Student: The target is the sulfur relay protein TusB/DsrH from Acinetobacter: MNKKTLIIIQAPYSNLAKVWSELYQFALVDDPIVIMGEALLTVPDEIFNNYRNIYCLDSDVNLLNQTNHTQINILQYSDFADLILEFNHCITLK

The starting nanobody is: EVQLVESGGGLVQPGGSLRLSCAASGFTFKLYSMGWFRQAPGQEREFVALIESRSGSTDYSDSARGRFTISRDNAKNTVYLQMNSLKPEDTGVYFCAAVFGTATRDEDEYDYWGQGTQVTVSS

This is the structural model for those sequences.
Amino acid sequence: MNKKTLIIIQAPYSNLAKVWSELYQFALVDDPIVIMGEALLTVPDEIFNNYRNIYCLDSDVNLLNQTNHTQINILQYSDFADLILEFNHCITLK
Amino acid sequence: EVQLVESGGGLVQPGGSLRLSCAASGFTFKLYSMGWFRQAPGQEREFVALIESRSGSTDYSDSARGRFTISRDNAKNTVYLQMNSLKPEDTGVYFCAAVFGTATRDEDEYDYWGQGTQVTVSS
Repeated sequence: MNKKTLIIIQAPYSNLAKVWSELYQFALVDDPIVIMGEALLTVPDEIFNNYRNIYCLDSDVNLLNQTNHTQINILQYSDFADLILEFNHCITLK
Repeated sequence: EVQLVESGGGLVQPGGSLRLSCAASGFTFKLYSMGWFRQAPGQEREFVALIESRSGSTDYSDSARGRFTISRDNAKNTVYLQMNSLKPEDTGVYFCAAVFGTATRDEDEYDYWGQGTQVTVSS
């Protein structure tokens, strides 16, 4: 049984500080974190230091800067859809 | 439902070879790192080999390095362990395990486990 939580970050830029703060309170090191849209533009270094499984969708790859390309794993949309169906625990922060 | 089904175990003489297979279903195989662990009677389960989902990078225990080769076939949802130059101390039950994302030697971090396949190395 997969005991991890699939965490989805969909927040607009203006709400990201709150969202990161919420994530730090509950997320486990190994929880998969899928960062979407504008959130990809300013991912804090703390995210990369504290969490091992960080993803973005292939449709958002153009939002990555050069430093994020090596630290964020690219997830095909079809795989993301399968993960949502697979995980018993899925939380969206927005 | 998740299944990991090991096969290929058996009785072999010292110096022989075996190829273990682990067929996976019920999860997105290509996103999981895979590991092989083994347990001899009366012993703690120990790490043997792992293969990363993302990079395909491998790692081995000291006892396996140079003799065993882990590989995976994402199209067949299968991970393999080629075991060469087998010794009596390799005897035990071999378990396939899967962990989402980054691989680890720590058995407690693995999400899914097979039932194991017996390997016996005896003259």

Tutor: All structures and outcomes here are computed predictions, with no experimental check.

Student: Does the binder mutant D111Y bind more tightly or more loosely than the starting design?

Tutor: Far more loosely, by prediction. D111, in CDR3, rests against the target's N2 and forms a salt bridge with its K4. With tyrosine there, the binder has no reliable placement. Losing the negative charge that pairs with the lysine is a plausible cause, as is the added bulk.

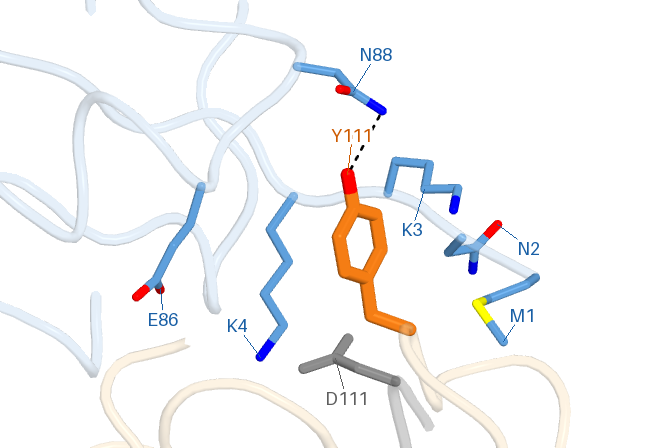
D111Y is shown with the old side chain gray, the new one orange and target residues, including N2 and K4, blue. Each close-up shows one of several predicted models, with close polar atoms joined by dashes; only those that persist from model to model count as bonds in the text.

Student: What does F100Y/G101E do to the strength of the complex?

Tutor: It is predicted to weaken it greatly. In CDR3, F100 nestles among the target's P32, Y55, L83 and F87, while G101 just grazes target N53 and Y55. The mutant finds no convincing binding mode. A hydroxyl may suit that largely hydrophobic patch poorly, or glutamate may not fit where glycine does.

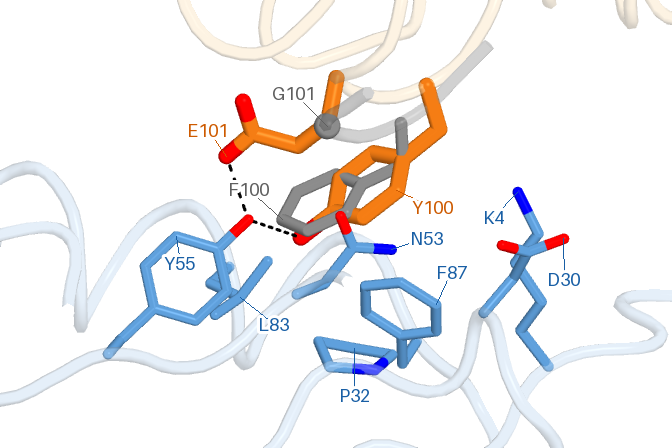
F100Y/G101E is shown with target P32, N53, Y55, L83 and F87.

Student: Does L31I/A103L retain less affinity than the parent, meaning the best design so far?

Tutor: Yes, much less is predicted. L31, in CDR1, lies against the target's L75 and L83, while A103, in CDR3, has no stable partner. The mutant cannot be placed with confidence. Isoleucine branches closer to the backbone than leucine and might fit badly despite being hydrophobic, but the larger residue at 103 could also be responsible.

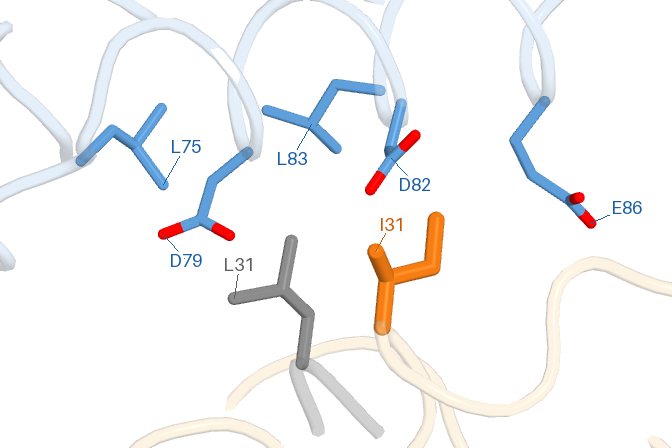
L31I is shown with target L75, D79 and L83.

Student: True or false: G101L/D111W binds less tightly than the parent.

Tutor: True, it is expected to bind far less tightly. The mutations put bulk beside the target's N53 and Y55 and remove the acid that pairs with its K4. Either could hurt, and the modelled arrangement is too uncertain to show new contacts.

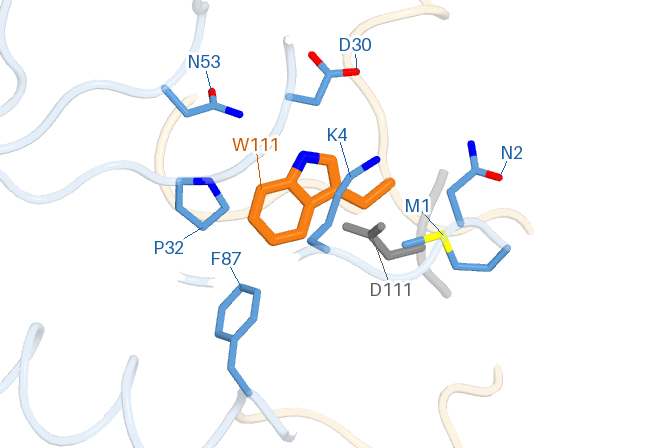
D111W is shown with target M1, N2 and K4.

Student: Is K30H/V99I a tighter or a looser binder than the parent?

Tutor: Tighter in the prediction, so it becomes the parent. In CDR1, the salt bridge from K30 to the target's D79 gives way to a hydrogen bond from histidine. In CDR3, I99 only brushes target K4, as valine did. Elsewhere, the binder's D111 gains a hydrogen bond to target N2. That may reflect a better seated loop, but neither mutation can be credited alone.

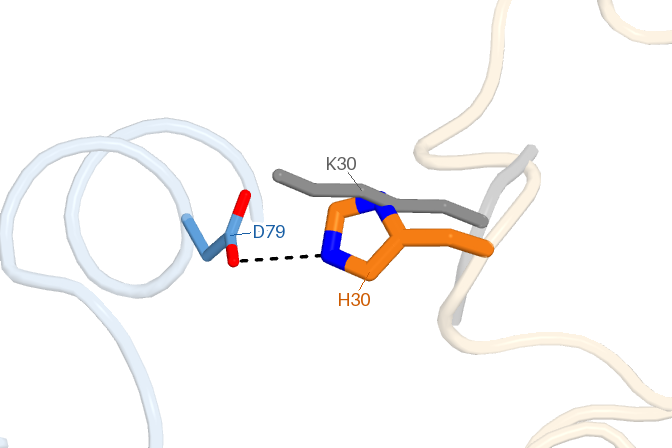
K30H is shown with target D79.

Student: How does T102Y affect the strength of the complex?

Tutor: It strengthens the modelled complex and is carried forward. Both threonine and tyrosine at this CDR3 position lean on the target's R52 and hydrogen bond through their backbone to its N53, so the contacts do not explain the gain. An aromatic ring can offer arginine a broader surface, though that is only a possibility here.

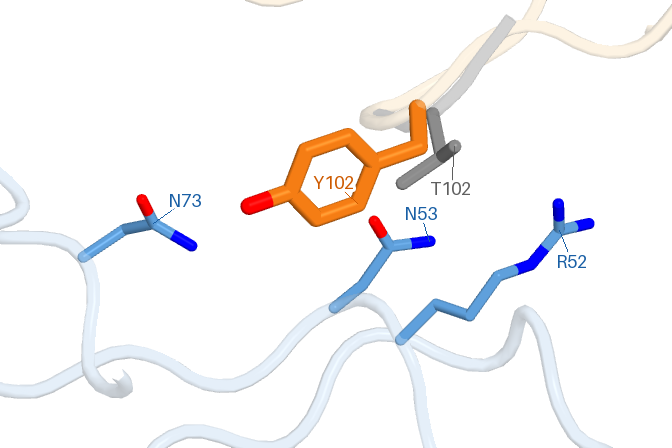
T102Y is shown with target R52, N53 and N73.

Student: Does T28I/G101S have less affinity than this new parent?

Tutor: Yes, its computed affinity is far lower. In this parent, T28 of CDR1 only skims the target helix from D79 to E86, whereas isoleucine settles against D82 on that helix. S101 adds hydrogen bonds to target N53 and Y55, but the binder's D111 loses its bond to target N2. New contacts at the mutated sites need not improve the whole interface.

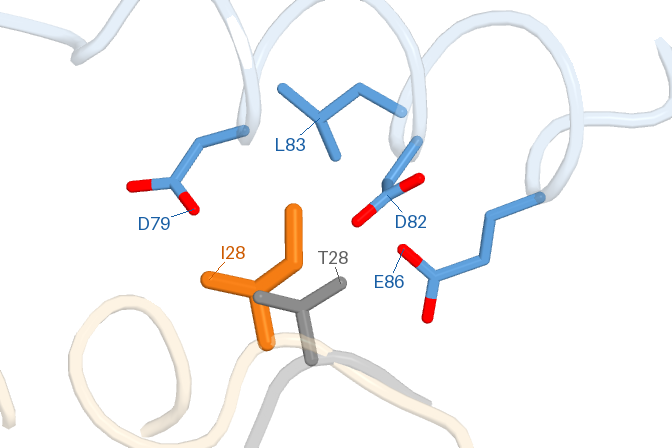
T28I is shown with target D79, D82, L83 and E86.

Student: True or false: L31M/F100Y loosens binding.

Tutor: True, and the predicted loss is large. The parent's L31 touches target L75, D79 and L83, and its F100 fills the neighbouring patch around target P32, Y55 and F87. No dependable pose emerges for the mutant. Flexible methionine or a more polar ring could disturb this packing, but their effects cannot be separated.

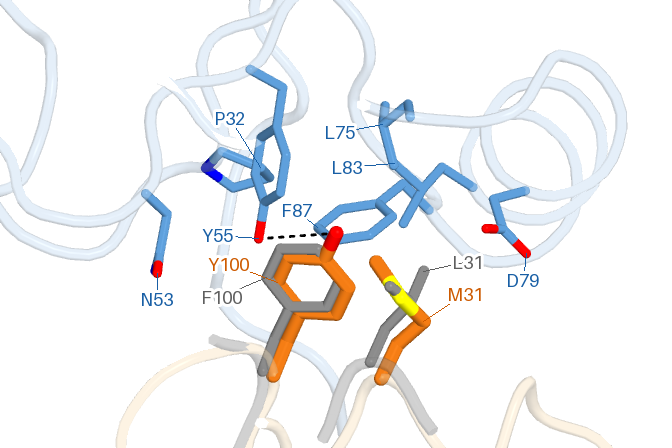
L31M/F100Y is shown with target P32, Y55, L75, L83 and F87.

Student: Does Y102G/Y112K hold the target more tightly or more loosely?

Tutor: Much more loosely, as modelled. Glycine at 102 gives up the packing on target R52 and the backbone bond to target N53. Y112, at the end of CDR3, lies against the target's M1 and N2 and hydrogen bonds to the N2 backbone and to E86, while lysine makes no lasting contact. The binder's D111 also lets go of N2. Both rings may help seat the loop, though their shares are unknown.

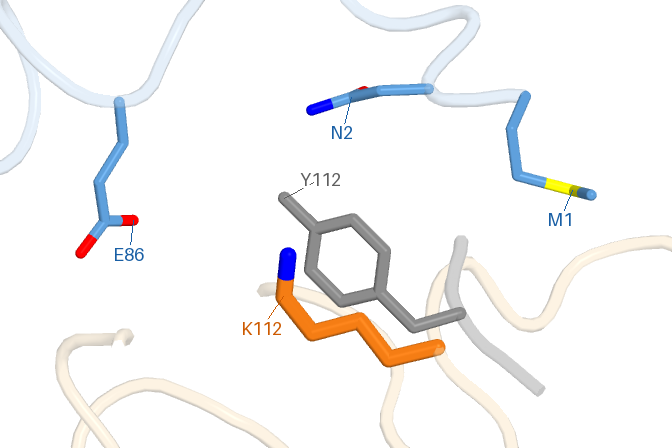
Y112K is shown with target M1, N2 and E86.

Student: What does T28H/A103Q do to the complex?

Tutor: It weakens it sharply, by prediction. The parent's T28 makes only glancing contact with the target helix, as its A103 does with target R52. With larger side chains at both positions, the binder's placement becomes uncertain. Such faint contacts do not explain so large a loss.

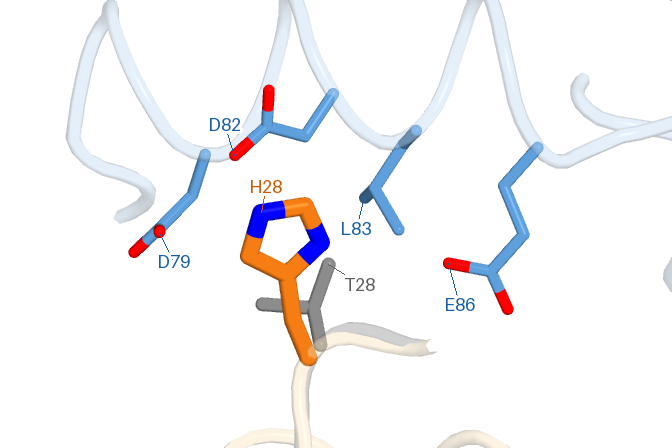
T28H is laid onto the parent's pose beside target D79, D82, L83 and E86.

Student: Does G101S alone retain less affinity than the parent?

Tutor: Yes, it is predicted to retain less. Serine hydrogen bonds to the target's N53 and Y55, which glycine hardly reaches. However, binder L31 comes away from target L75, and binder D111 loses its hydrogen bond to target N2. Glycine takes little room and allows unusual backbone angles, so replacing it may shift how the binder sits.

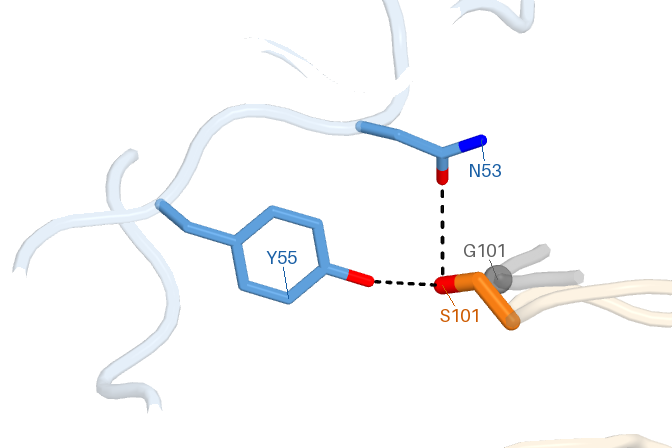
G101S is shown with target N53 and Y55.

Student: True or false: H30Y/R54N binds less tightly than the parent.

Tutor: False, it is predicted to bind more tightly and becomes the parent. Y30 keeps a hydrogen bond to the target's D79 and also reaches its Q76, packing against it and bonding to its backbone. In CDR2, N54 keeps arginine's packing and hydrogen bond with target N73, but drops the bond to target Y55.

Nearby, binder T28 now rests on target D79 and binder L31 on target Y55, while binder Y32 and F100 lose their packing on target E86 and L83, respectively. The longer reach of tyrosine is an appealing explanation, but neither mutation is seen alone.

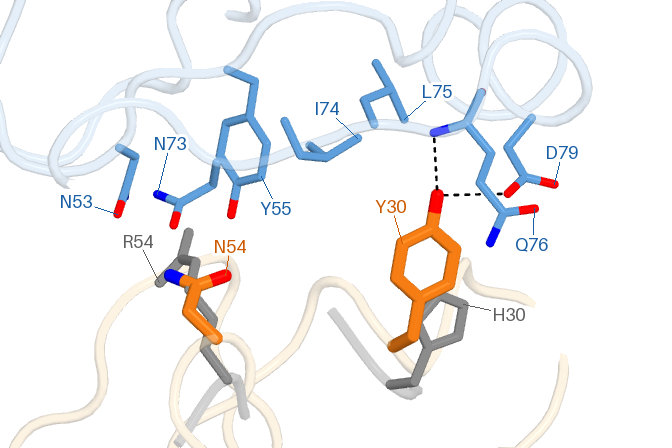
H30Y/R54N is shown with target Y55, N73, Q76 and D79.

Student: Does T28V make binding tighter or looser?

Tutor: Neither, its predicted binding is about the same, and the parent stays. Valine keeps the packing on target D79 and the backbone hydrogen bond to target E86. It loses threonine's side-chain bond to E86 and gains contact with target L83. The two residues have similar shapes, which suggests that the hydroxyl is dispensable.

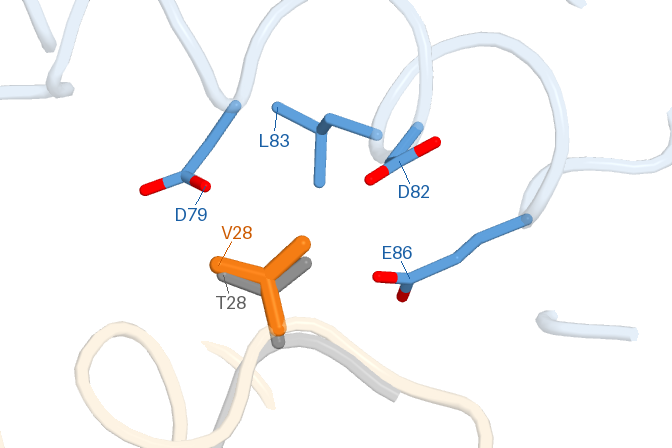
T28V is shown with target D79, L83 and E86.

Student: What does G101S do to the strength of the complex in the current parent?

Tutor: It weakens the computed complex greatly. Serine again bonds to the target's N53 and Y55, now also pressing on N53, and binder F100 regains target L83. But binder Y102 loses its backbone bond to N53, and binder D111 its bond to target N2. Serine seems to gain its contacts at the expense of the rest of the loop.

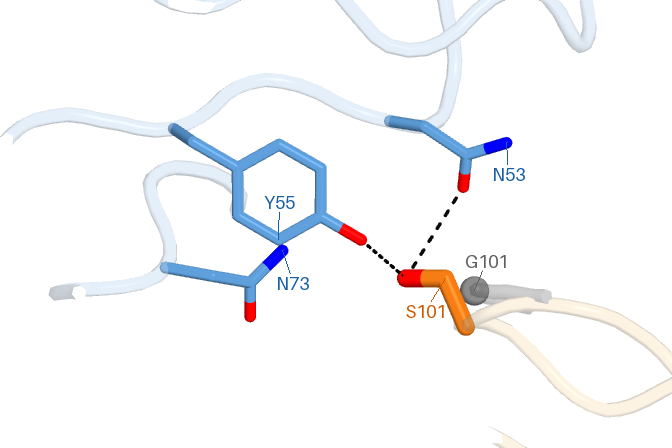
G101S is shown with target N53, Y55 and N73.

Student: Does T28V/G101S keep less affinity than the parent?

Tutor: Yes, far less is expected. V28 holds on to target D79 and the backbone bond to target E86. S101 packs and bonds with target N53 and Y55, while binder F100 trades N53 for target L83. The hydrogen bonds from binder Y102 to N53 and from binder Y112 to the target's N2 backbone disappear. Since T28V alone is about neutral and G101S alone is harmful, serine is the likely cause.

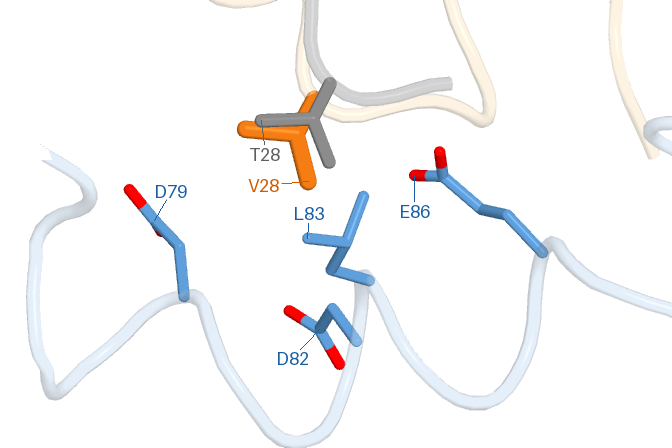
T28V is shown with target D79, D82, L83 and E86.

Student: True or false: Y32H binds less tightly than the parent.

Tutor: True, far less tightly in the prediction. Y32, in CDR1, hydrogen bonds to both N2 and E86 of the target, while the shorter histidine keeps only E86. Binder T28 loses its bonds to E86, and binder L31 leaves target L83. New contacts from binder F100 to L83 and binder Y112 to E86 apparently cannot compensate. Tyrosine's bridge may hold CDR1 in place.

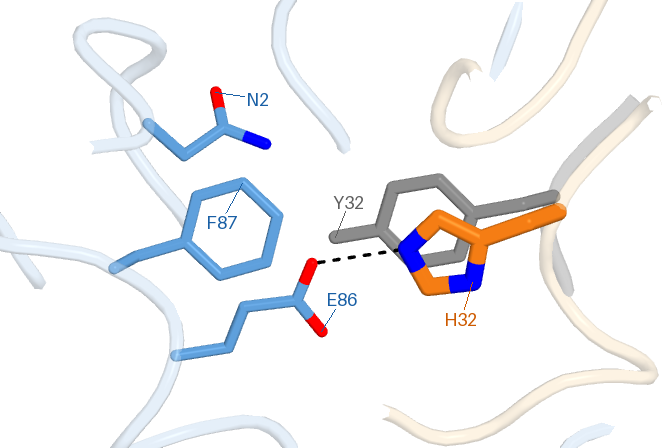
Y32H is shown with target N2, E86 and F87.

Student: Does N54K/F100R bind more tightly or more loosely?

Tutor: Far more loosely, according to the prediction. The parent's N54 pairs with target N73, and its F100 sits among target P32, N53, Y55 and F87, with a backbone bond to N53. The mutant has no trustworthy pose. Putting charged arginine into a largely hydrophobic patch is probably costly, though the lysine may contribute.

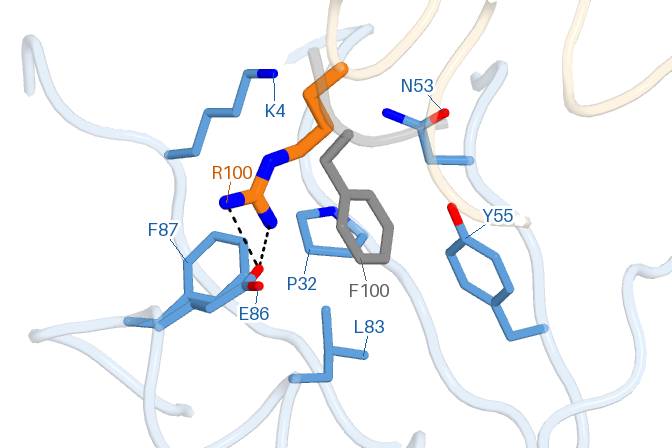
F100R is shown with target P32, N53, Y55 and F87.

Student: Which design is best overall?

Tutor: The one carrying K30Y/R54N/V99I/T102Y. It is predicted to bind far better than the start, and its interface is modelled with confidence. Its sequence is: EVQLVESGGGLVQPGGSLRLSCAASGFTFYLYSMGWFRQAPGQEREFVALIESNSGSTDYSDSARGRFTISRDNAKNTVYLQMNSLKPEDTGVYFCAAIFGYATRDEDEYDYWGQGTQVTVSS

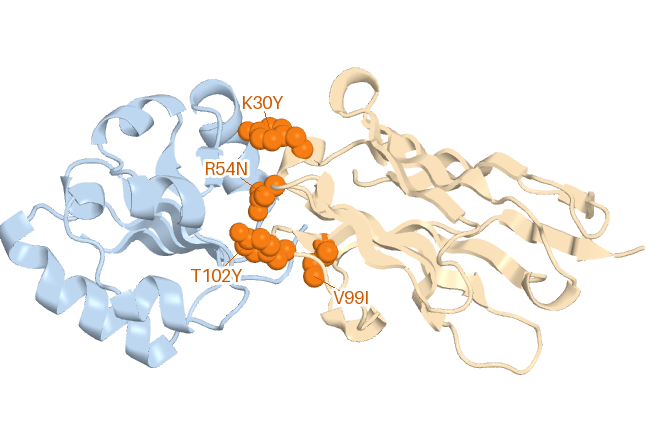
The final complex is shown with the target pale blue, the binder pale orange and the side chains that differ from the start as orange spheres.

Student: What does this target want from a binder?

Tutor: The predictions favor a hydrophobic centre, with binder L31 against target Y55, L75 and L83, and binder F100 against target P32, Y55 and F87. Around it they favor tyrosines on the binder: Y30 for target Q76 and D79, Y32 for N2 and E86, Y102 for R52, and Y112 for M1 and N2. They also favor an acid at binder 111 facing target K4, and accommodate asparagine at binder 54 as a hydrogen bond partner for target N73. Binder 28 takes threonine or valine, and binder 101 does best as glycine.

They argue against even a small side chain like serine at 101, histidine at 32, or an aromatic in place of D111. Polar replacements for F100 and changes to L31 or Y112 also look risky, although that evidence comes only from paired mutations. A new hydrogen bond is best judged together with the contacts lost elsewhere.